# Mutating a minibinder against a GAF domain-containing protein

The target was a GAF domain-containing protein from Alphaproteobacteria.

Target sequence: MVPFQQLLDDAFPPSTDRALMRSVSQAVALASDVMENELFLKSLIGMDIRGHIRRAAVLFSVHEACKSGDLPFESEMTRMPLGGGHWVELRSGQFRAHVCRTDGPVAFPEETPTRQDQRLSNQLELFDRNPVVVPLHGALTQEMYAWLTFGANGSDLTHLCWGMPEAGRNSWLARANVLSRLGPIEVVPVDVPTSGLVLRFRDHIEEALRKNDHESNLNIKS

Starting binder: SREEFFASMALAVRQALDYIGDKMAELIRRNGKVSKKQMAILSKYLGEFLREVRQRIRAELAQ

The two are predicted to dock like this:
């Protein structure tokens, strides 16, 4: 049996999760700020394109993080083969990946002709018919297709996951929840001082989380 | 200098994002997940922080 989960985790390992979360969170917050500060984007007409603005911000941020080396993936911004517009294609290990918005952490993105075509790389028959995959490196002859899926509510990133879908059905061959598997924080060297702006930011968050914990405990008792 | 200013803003953004990642990891370890309210708190203050950074950059460029 092909170890799809191990292959996904090797291509998109937990060591990349913090940088990835940063890139996507930043993009979501920035898109929200842009949409909040432009009157025409607040209109009913503007609301029709807010999802496109958020998508564009996320794709751009992930692409730039790869170009800068903050993320170890190869990234290319190209025109979609079956539609109008552009996408960002990531490559790592034996995976190609695209970025999709979804309604929840296990939900599938809206089907498109491009996604339907790209998922064909994941047909189980292809892996059964090619038993002579290059075994020394564990590599497969067939390139696999994955998604980086995200969701947001306003400025709030709600989920961030990697997923390898089956070709012809809405089932996951492999899945990783980026937000749930964020690793331990490496201690930063002390020779770089923390600004007062950041210290106030941290203090505000700590107080708000403390208040939330207290209120949650009171609600449980009631 | 202006170069030092922009470098300090970039560093501040990086430090804020490191903190967010650290806090999310802590919450996941402690509670098994980041709750909807906790995520909303983190996102709210990150947005406010980024807005403040933008305002400081705009002020510097206006000099």
């Amino acid at each position: 049996m092909v170890p799809f989960q191990q292959l996904l985790d090797d291509a998109f390992p937990p060591s990349t999760d913090r940088a990835l979360m940063r890139s996507v969170s930043q993009a979501v917050a920035l898109a929200s700020d842009v949409m909040e500060n432009e009157l025409f984007l607040k209109s009913l007409i503007g609301m029709d394109i807010r999802g496109h603005i958020r998508r564009a911000a996320v794709l751009f941020s992930v692409h730039e993080a790869c170009k800068s080396g903050d993320l170890p993936f190869e990234s290319e911004m190209t025109r979609m083969p079956l539609g109008g517009g552009h996408w960002v294609e990531l490559r790592s290990g034996q995976f190609r990946a695209h970025v999709c918005r979804t309604d929840g952490p296990v939900a599938f993105p809206e089907e498109t002709p491009t996604r339907q075509d790209q998922r064909l790389s994941n047909q189980l028959e292809l892996f059964d018919r090619n038993p002579v995959v290059v075994p020394l490196h564990g590599a497969l002859t067939q390139e696999m297709y994955a998604w980086l899926t995200f969701g947001a509510n306003g400025s709030d990133l709600t989920h961030l996951c990697w997923g390898m879908p089956e070709a012809g059905r809405n089932s996951w061959l492999a899945r990783a929840n980026v937000l749930s598997r964020l690793g331990p924080i490496e201690v930063v060297p002390v020779d770089v001082p923390t600004s007062g702006l950041v210290l106030r930011f941290r203090d505000h968050i700590e107080e708000a989380l403390r208040k939330n914990d207290h209120e949650s405990n009171l609600n449980i008792k009631s | 200098s202006r170069e030092e200013f922009f470098a300090s803003m970039a560093l501040a953004v990086r430090q804020a994002l490191d903190y967010i990642g650290d806090k999310m990891a802590e919450l996941i370890r402690r509670n098994g997940k980041v709750s909807k309210k906790q995520m909303a708190i983190l996102s709210k203050y990150l947005g406010e922080f980024l807005r403040e950074v933008r305002q400081r950059i705009r002020a510097e460029l206006a000099q």

All structures and binding outcomes here were computed, not measured.

## 1. R29->K, Q38->E, R51->K

Binder R29, on helix 1, grazed target G183 and P184. On helix 2, Q38 rested against target L209 and R51 formed a salt bridge with target D33. With these mutations, predicted binding held about steady.

K29 brushed target P184, while E38 stayed on target L209 but brought its charge near target D213. The shorter K51 lost the bridge, which was apparently dispensable. The starting design remained the running best.

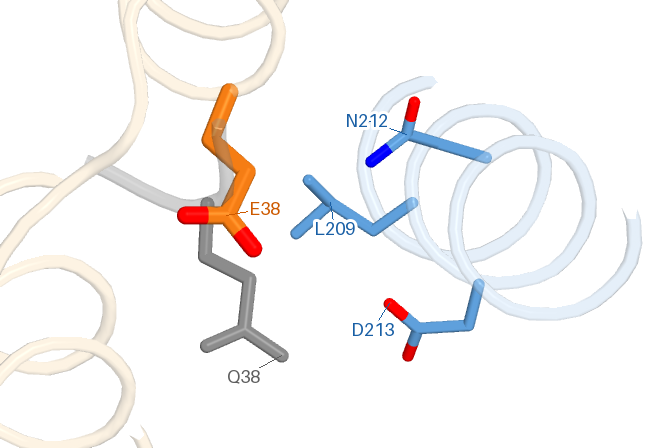
Q38->E beside target L209, N212 and D213, with the old side chain gray, the new one orange and the target residues blue. In every panel, a dashed line is a polar contact in that particular model; only those that persist from model to model count as bonds in the text.

## 2. G47->L

Binder G47, on helix 2, had no lasting target contact. Per the model, G47->L probably did not alter affinity.

Leucine found no partner either, so its added bulk seemingly bought nothing. The binder shifted, and its I28 left target L179. The mutation was not kept.

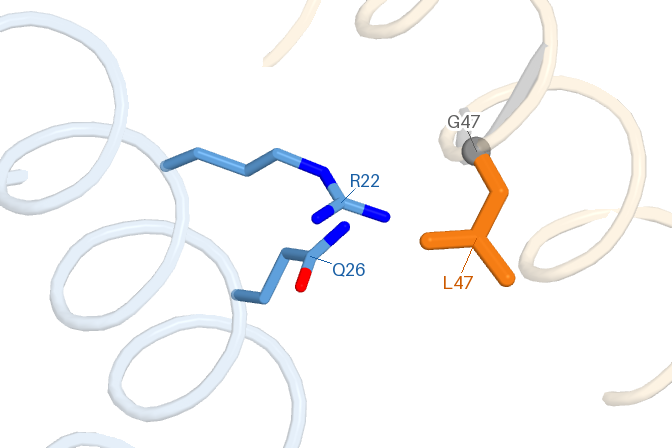
G47->L with target R22 and Q26, the old binder overlaid on the new pose.

## 3. Y19->W

Binder Y19, on helix 1, lay against target F201, R202, I205 and E206, hydrogen-bonding to the last. The predicted call: no real difference.

Tryptophan kept those neighbors without the hydrogen bond, suggesting that either aromatic ring could cover this surface. The pose moved, separating binder L17 from target Q26 and binder I28 from target L179. Tyrosine stayed.

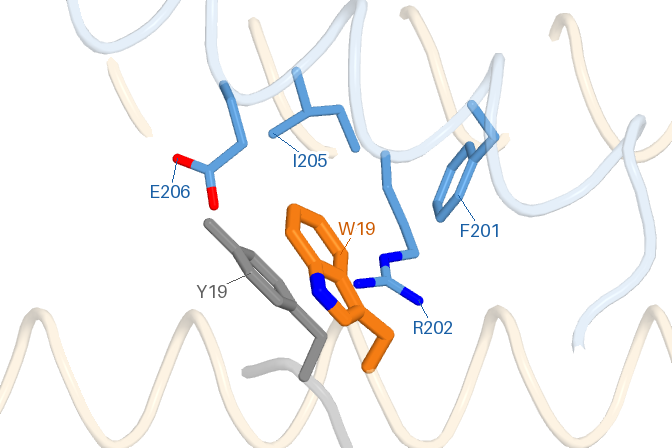
Y19->W with target F201, R202, I205 and E206.

## 4. I28->Y

Binder I28, on helix 1, touched target L179 and S180. The variant's modelled engagement with the target likely remained steady.

Tyrosine retained only target L179. The site apparently accepted a ring without rewarding it, and the running best was unchanged.

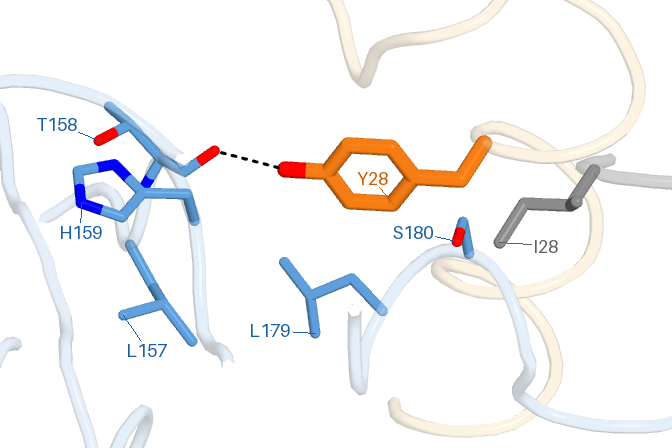
I28->Y with target L157, T158, H159, L179 and S180.

## 5. A12->S

Binder A12, on helix 1, just reached target S195 and V198. Serine was tried; binding held about steady, per the model.

That result was doubtful, because the variant could not be placed reliably on the target, leaving the new hydroxyl's role unknown. Alanine was retained.

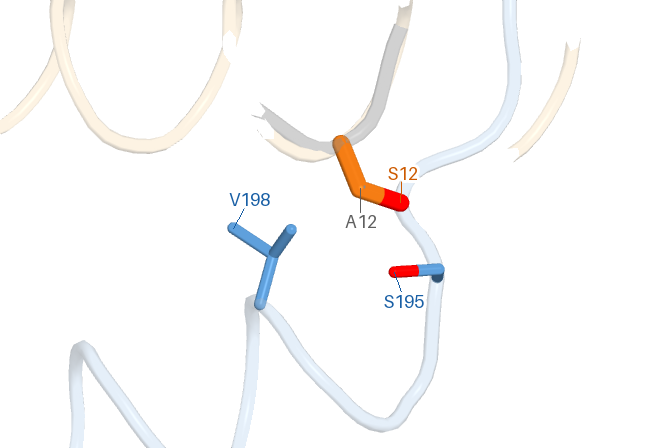
A12->S with target S195 and V198, the variant overlaid on the earlier pose.

## 6. A16->M, N31->D, Q38->E

On binder helix 1, A16 touched target F201 and N31 had no regular partner. Binder Q38 lay against target L209. Per the model, the combination probably boosted affinity, and it became the running best.

M16 reached both target V198 and F201, D31 stayed free, and E38 still touched target L209, near D213. Binder Q15 gained contact with target T194 and a hydrogen bond to the target S195 backbone. Binder E48 met target F201, while binder Y19 and I20 left it and binder L42 left target I205.

Methionine's longer, flexible side chain plausibly filled the hydrophobic patch better, but no variant isolated it. All three mutations were carried forward.

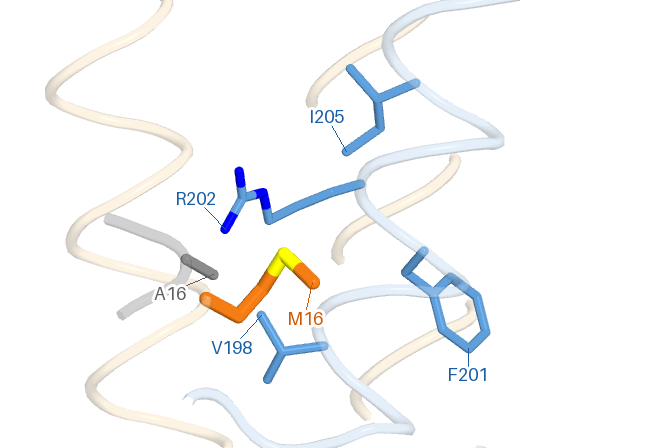
A16->M with target V198, F201, R202 and I205.

## 7. D22->N, E38->Y, E52->K

Binder D22, on helix 1, had no stable contact in the running best. On helix 2, E38 touched target L209, and E52 lay against target L197 and F201 while salt-bridging target R200. The predicted call: worse.

No trustworthy pose emerged. Lysine facing target R200 could have turned attraction into repulsion, although the other mutations might also have contributed. The set was dropped.

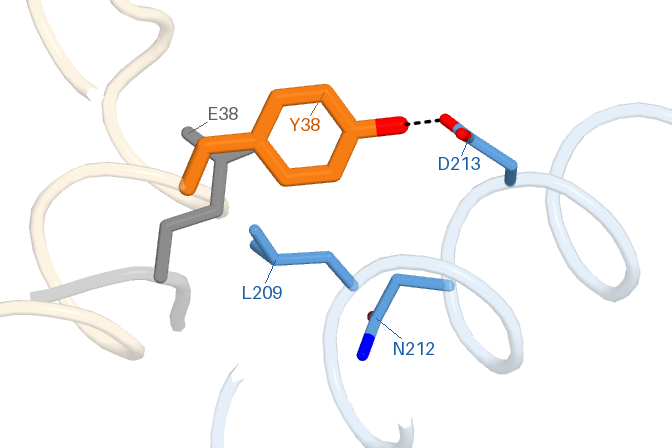
E38->Y with target L209, N212 and D213.

## 8. A12->M, G21->P, R56->M

On binder helix 1, A12 skimmed target S195 and V198, and G21 had no steady partner. On helix 2, R56 touched target L197 near the like-charged target R200. The variant's predicted engagement likely faded.

Its placement was uncertain, and it was discarded. Proline lacks the backbone NH that a helix needs for hydrogen bonding, making P21 a reasonable suspect, though crowding by M12 was also possible.

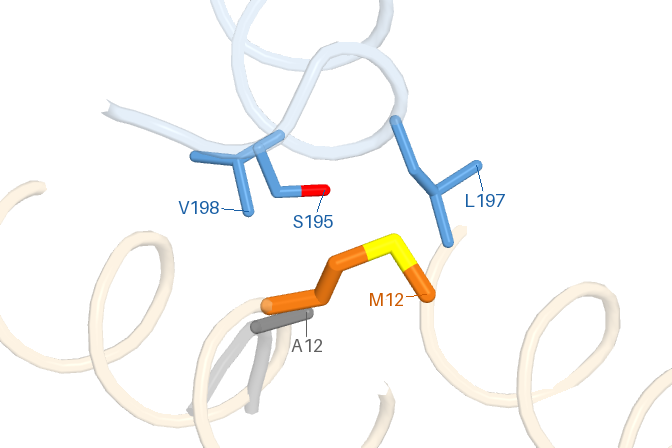
A12->M with target S195, L197 and V198, the variant overlaid on the earlier pose.

## 9. Y19->W, R29->I, Y45->W

Binder Y19 contacted target R202, I205 and E206, while binder R29 had no lasting contact. Y45, on binder helix 2, covered target H204 and I205. With these changes, modelled binding stayed about level.

The pose shifted. W19 kept its packing but lost the hydrogen bond to target E206, I29 stayed free, and W45 added target F201. Larger rings seemed tolerated without net benefit, and the running best stood.

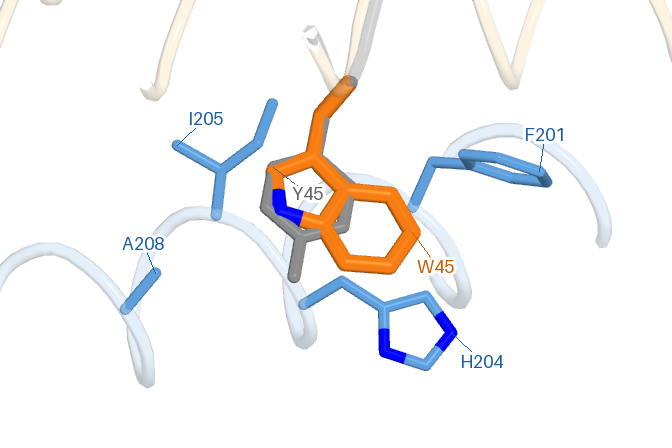
Y45->W with target F201, H204, I205 and A208, the old binder overlaid on the new pose.

## 10. K33->P

Binder K33 sat in the loop between the helices, without consistent target contact. Per the model, K33->P probably lowered affinity.

The variant had no dependable pose, so contacts could not explain the loss. Proline may have restricted the turn that positioned the helices. Lysine stayed.

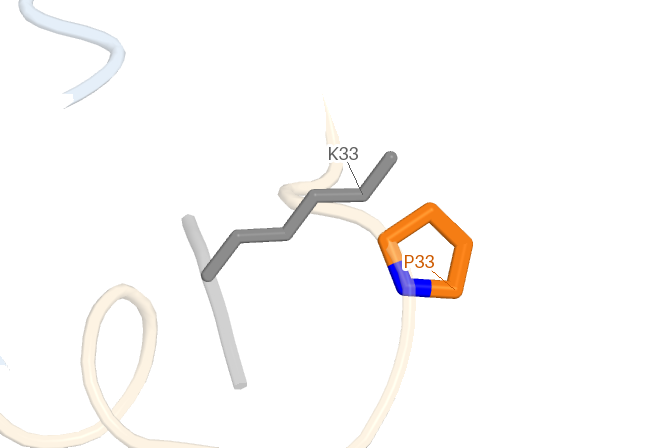
K33->P overlaid on the earlier pose, with no target residue close enough to draw.

## 11. R56->M

Binder R56 leaned on target L197, close to the positive charge of target R200. The computed call: no real difference.

Methionine removed that charge pairing but only grazed target L197, possibly an even trade. Binder D18, I28 and S43 picked up contacts with target R18, L182 and S155, respectively. The mutation was not kept, but it pointed suspicion for variant 8 toward M12 or P21.

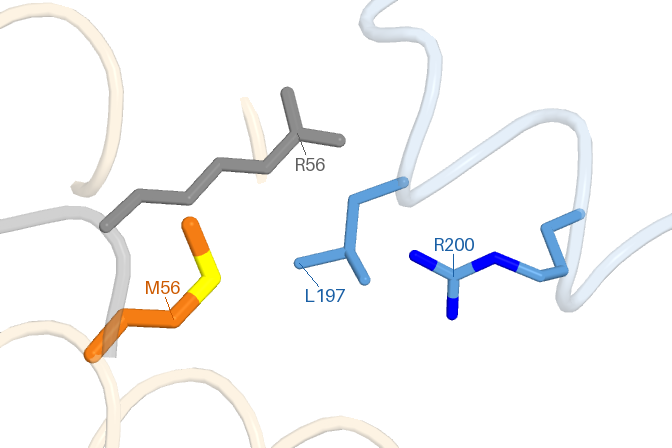
R56->M with target L197 and R200.

## 12. F49->W

Binder F49, on helix 2, nestled against target L197, V198 and F201. This variant's predicted engagement likely weakened.

It could not be positioned with confidence. The larger indole, with its polar NH, may have fitted poorly in a hydrophobic site suited to phenylalanine, which was retained.

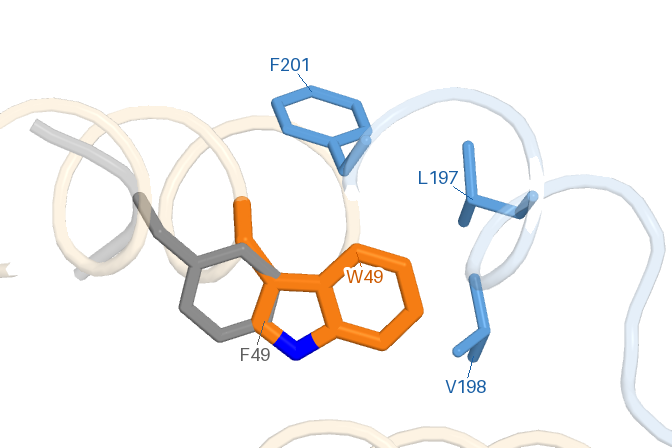
F49->W with target L197, V198 and F201.

## 13. D22->Q, I41->M, Y45->L

Binder D22 lacked a regular partner. On helix 2, I41 touched target A208, L209 and N212, and Y45 touched target H204 and I205. The trio was tried; binding dropped, per the model.

No reliable pose was found. Replacing a branched side chain and a ring on neighboring helical turns may have loosened the packing, but the effects could not be separated. None was kept.

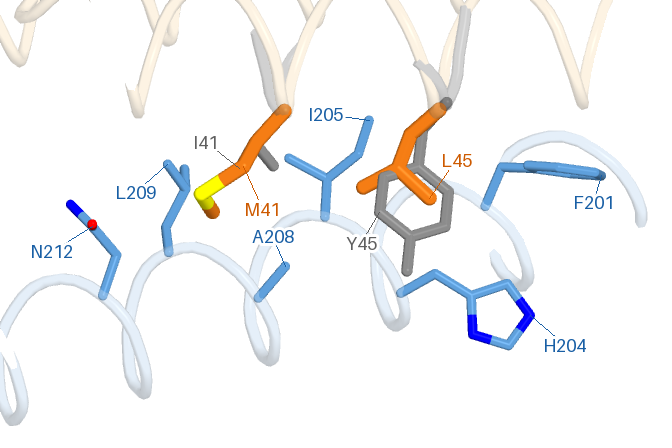
I41->M and Y45->L with target F201, H204, I205, A208, L209 and N212, the variant overlaid on the earlier pose.

## 14. M24->K

Binder M24, on helix 1, made no persistent target contact. Per the model, M24->K probably boosted affinity by a large margin, and this variant became the running best.

K24 formed a salt bridge with target D156 and a hydrogen bond to the target L157 backbone. Binder D18 gained a bridge to target R18, binder I28 and M39 met target S180 and T158, respectively, and binder K37 left target N212. Lysine's long chain and charged tip likely turned an unused position into a polar anchor.

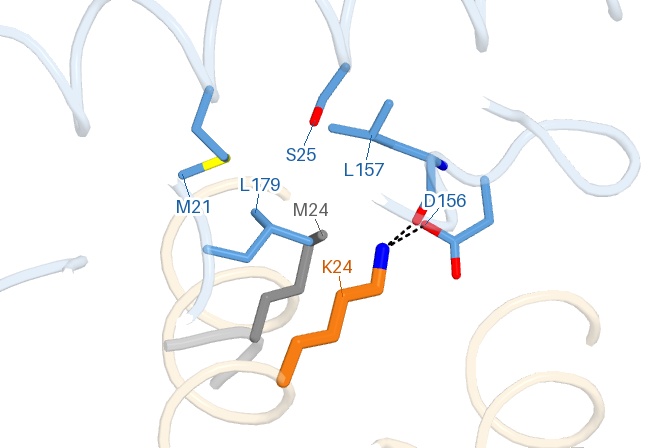
M24->K with target M21, S25, D156, L157 and L179.

## 15. G21->I

Binder G21, on helix 1, lightly brushed target M21 and L182. The predicted call: worse.

Isoleucine pressed against target M21 and R22, binder K24 reached target L179, and binder S43 hydrogen-bonded to the target S155 backbone. These gains did not explain the decline; perhaps a branched side chain crowded the close approach that glycine allowed. Glycine stayed.

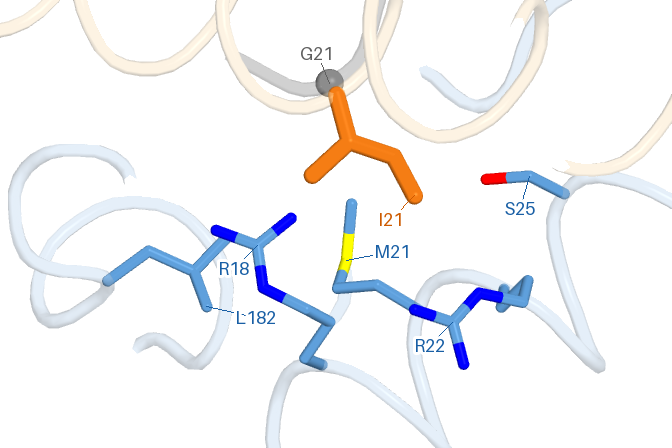
G21->I with target R18, M21, R22, S25 and L182.

## 16. D18->H, S43->D, Y45->T

Binder D18, on helix 1, salt-bridged target R18 and R22 and touched target I185. On helix 2, S43 hydrogen-bonded to the target N153 backbone, and Y45 covered target F201, H204 and I205. The variant's modelled engagement likely faded sharply.

H18 and D43 held no stable contacts, and T45 lost target H204. In the shifted pose, binder K24 lost its bridge to target D156 and binder L17 left target S25, although binder L42 reached target I205. Lost charge pairing, a new acid near target D156 and the missing ring could each have contributed. The variant was set aside.

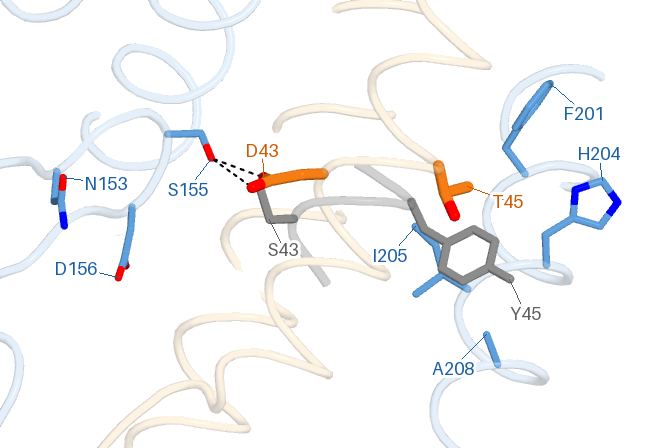
Y45->T and S43->D with target N153, S155, D156, F201, H204, I205 and A208.

## The final design and what the target favored

The overall best was variant 14, carrying A16->M, M24->K, N31->D and Q38->E. It had a confidently modelled interface and was predicted to bind far better than the start.

Final binder: SREEFFASMALAVRQMLDYIGDKKAELIRRDGKVSKKEMAILSKYLGEFLREVRQRIRAELAQ

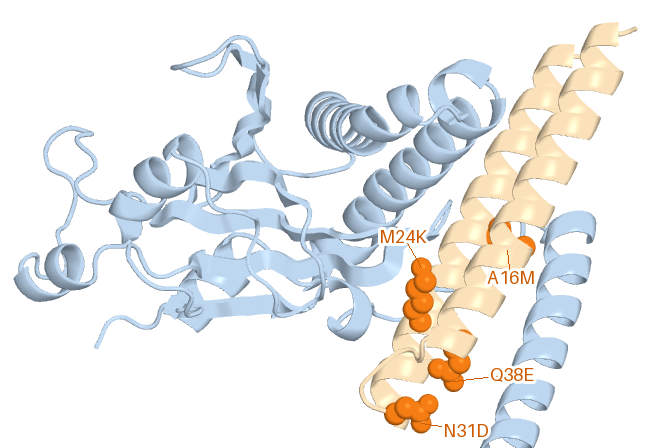
The final complex, with the target pale blue, the binder pale orange and side chains changed from the start as orange spheres.

The predictions favored complementary charges, most clearly lysine at binder position 24, facing target D156 and the L157 backbone. The best model also paired binder D18 with target R18 and R22, and binder E52 with target R200, though neither acid was tested alone.

Along the target helix from L197 to L209, they favored hydrophobic packing by the binder: methionine at 16 (introduced with other mutations), phenylalanine at 49, isoleucine at 41 and aromatic rings at 19 and 45. Extra bulk at binder 19, 28 or 47 brought no predicted gain.

They disfavored tryptophan at binder 49, isoleucine replacing glycine at 21, and proline at loop position 33. With less certainty, since the mutations came in groups, they also argued against proline at 21, losing the acids at 18 or 52, adding one at 43, and removing the ring at 45.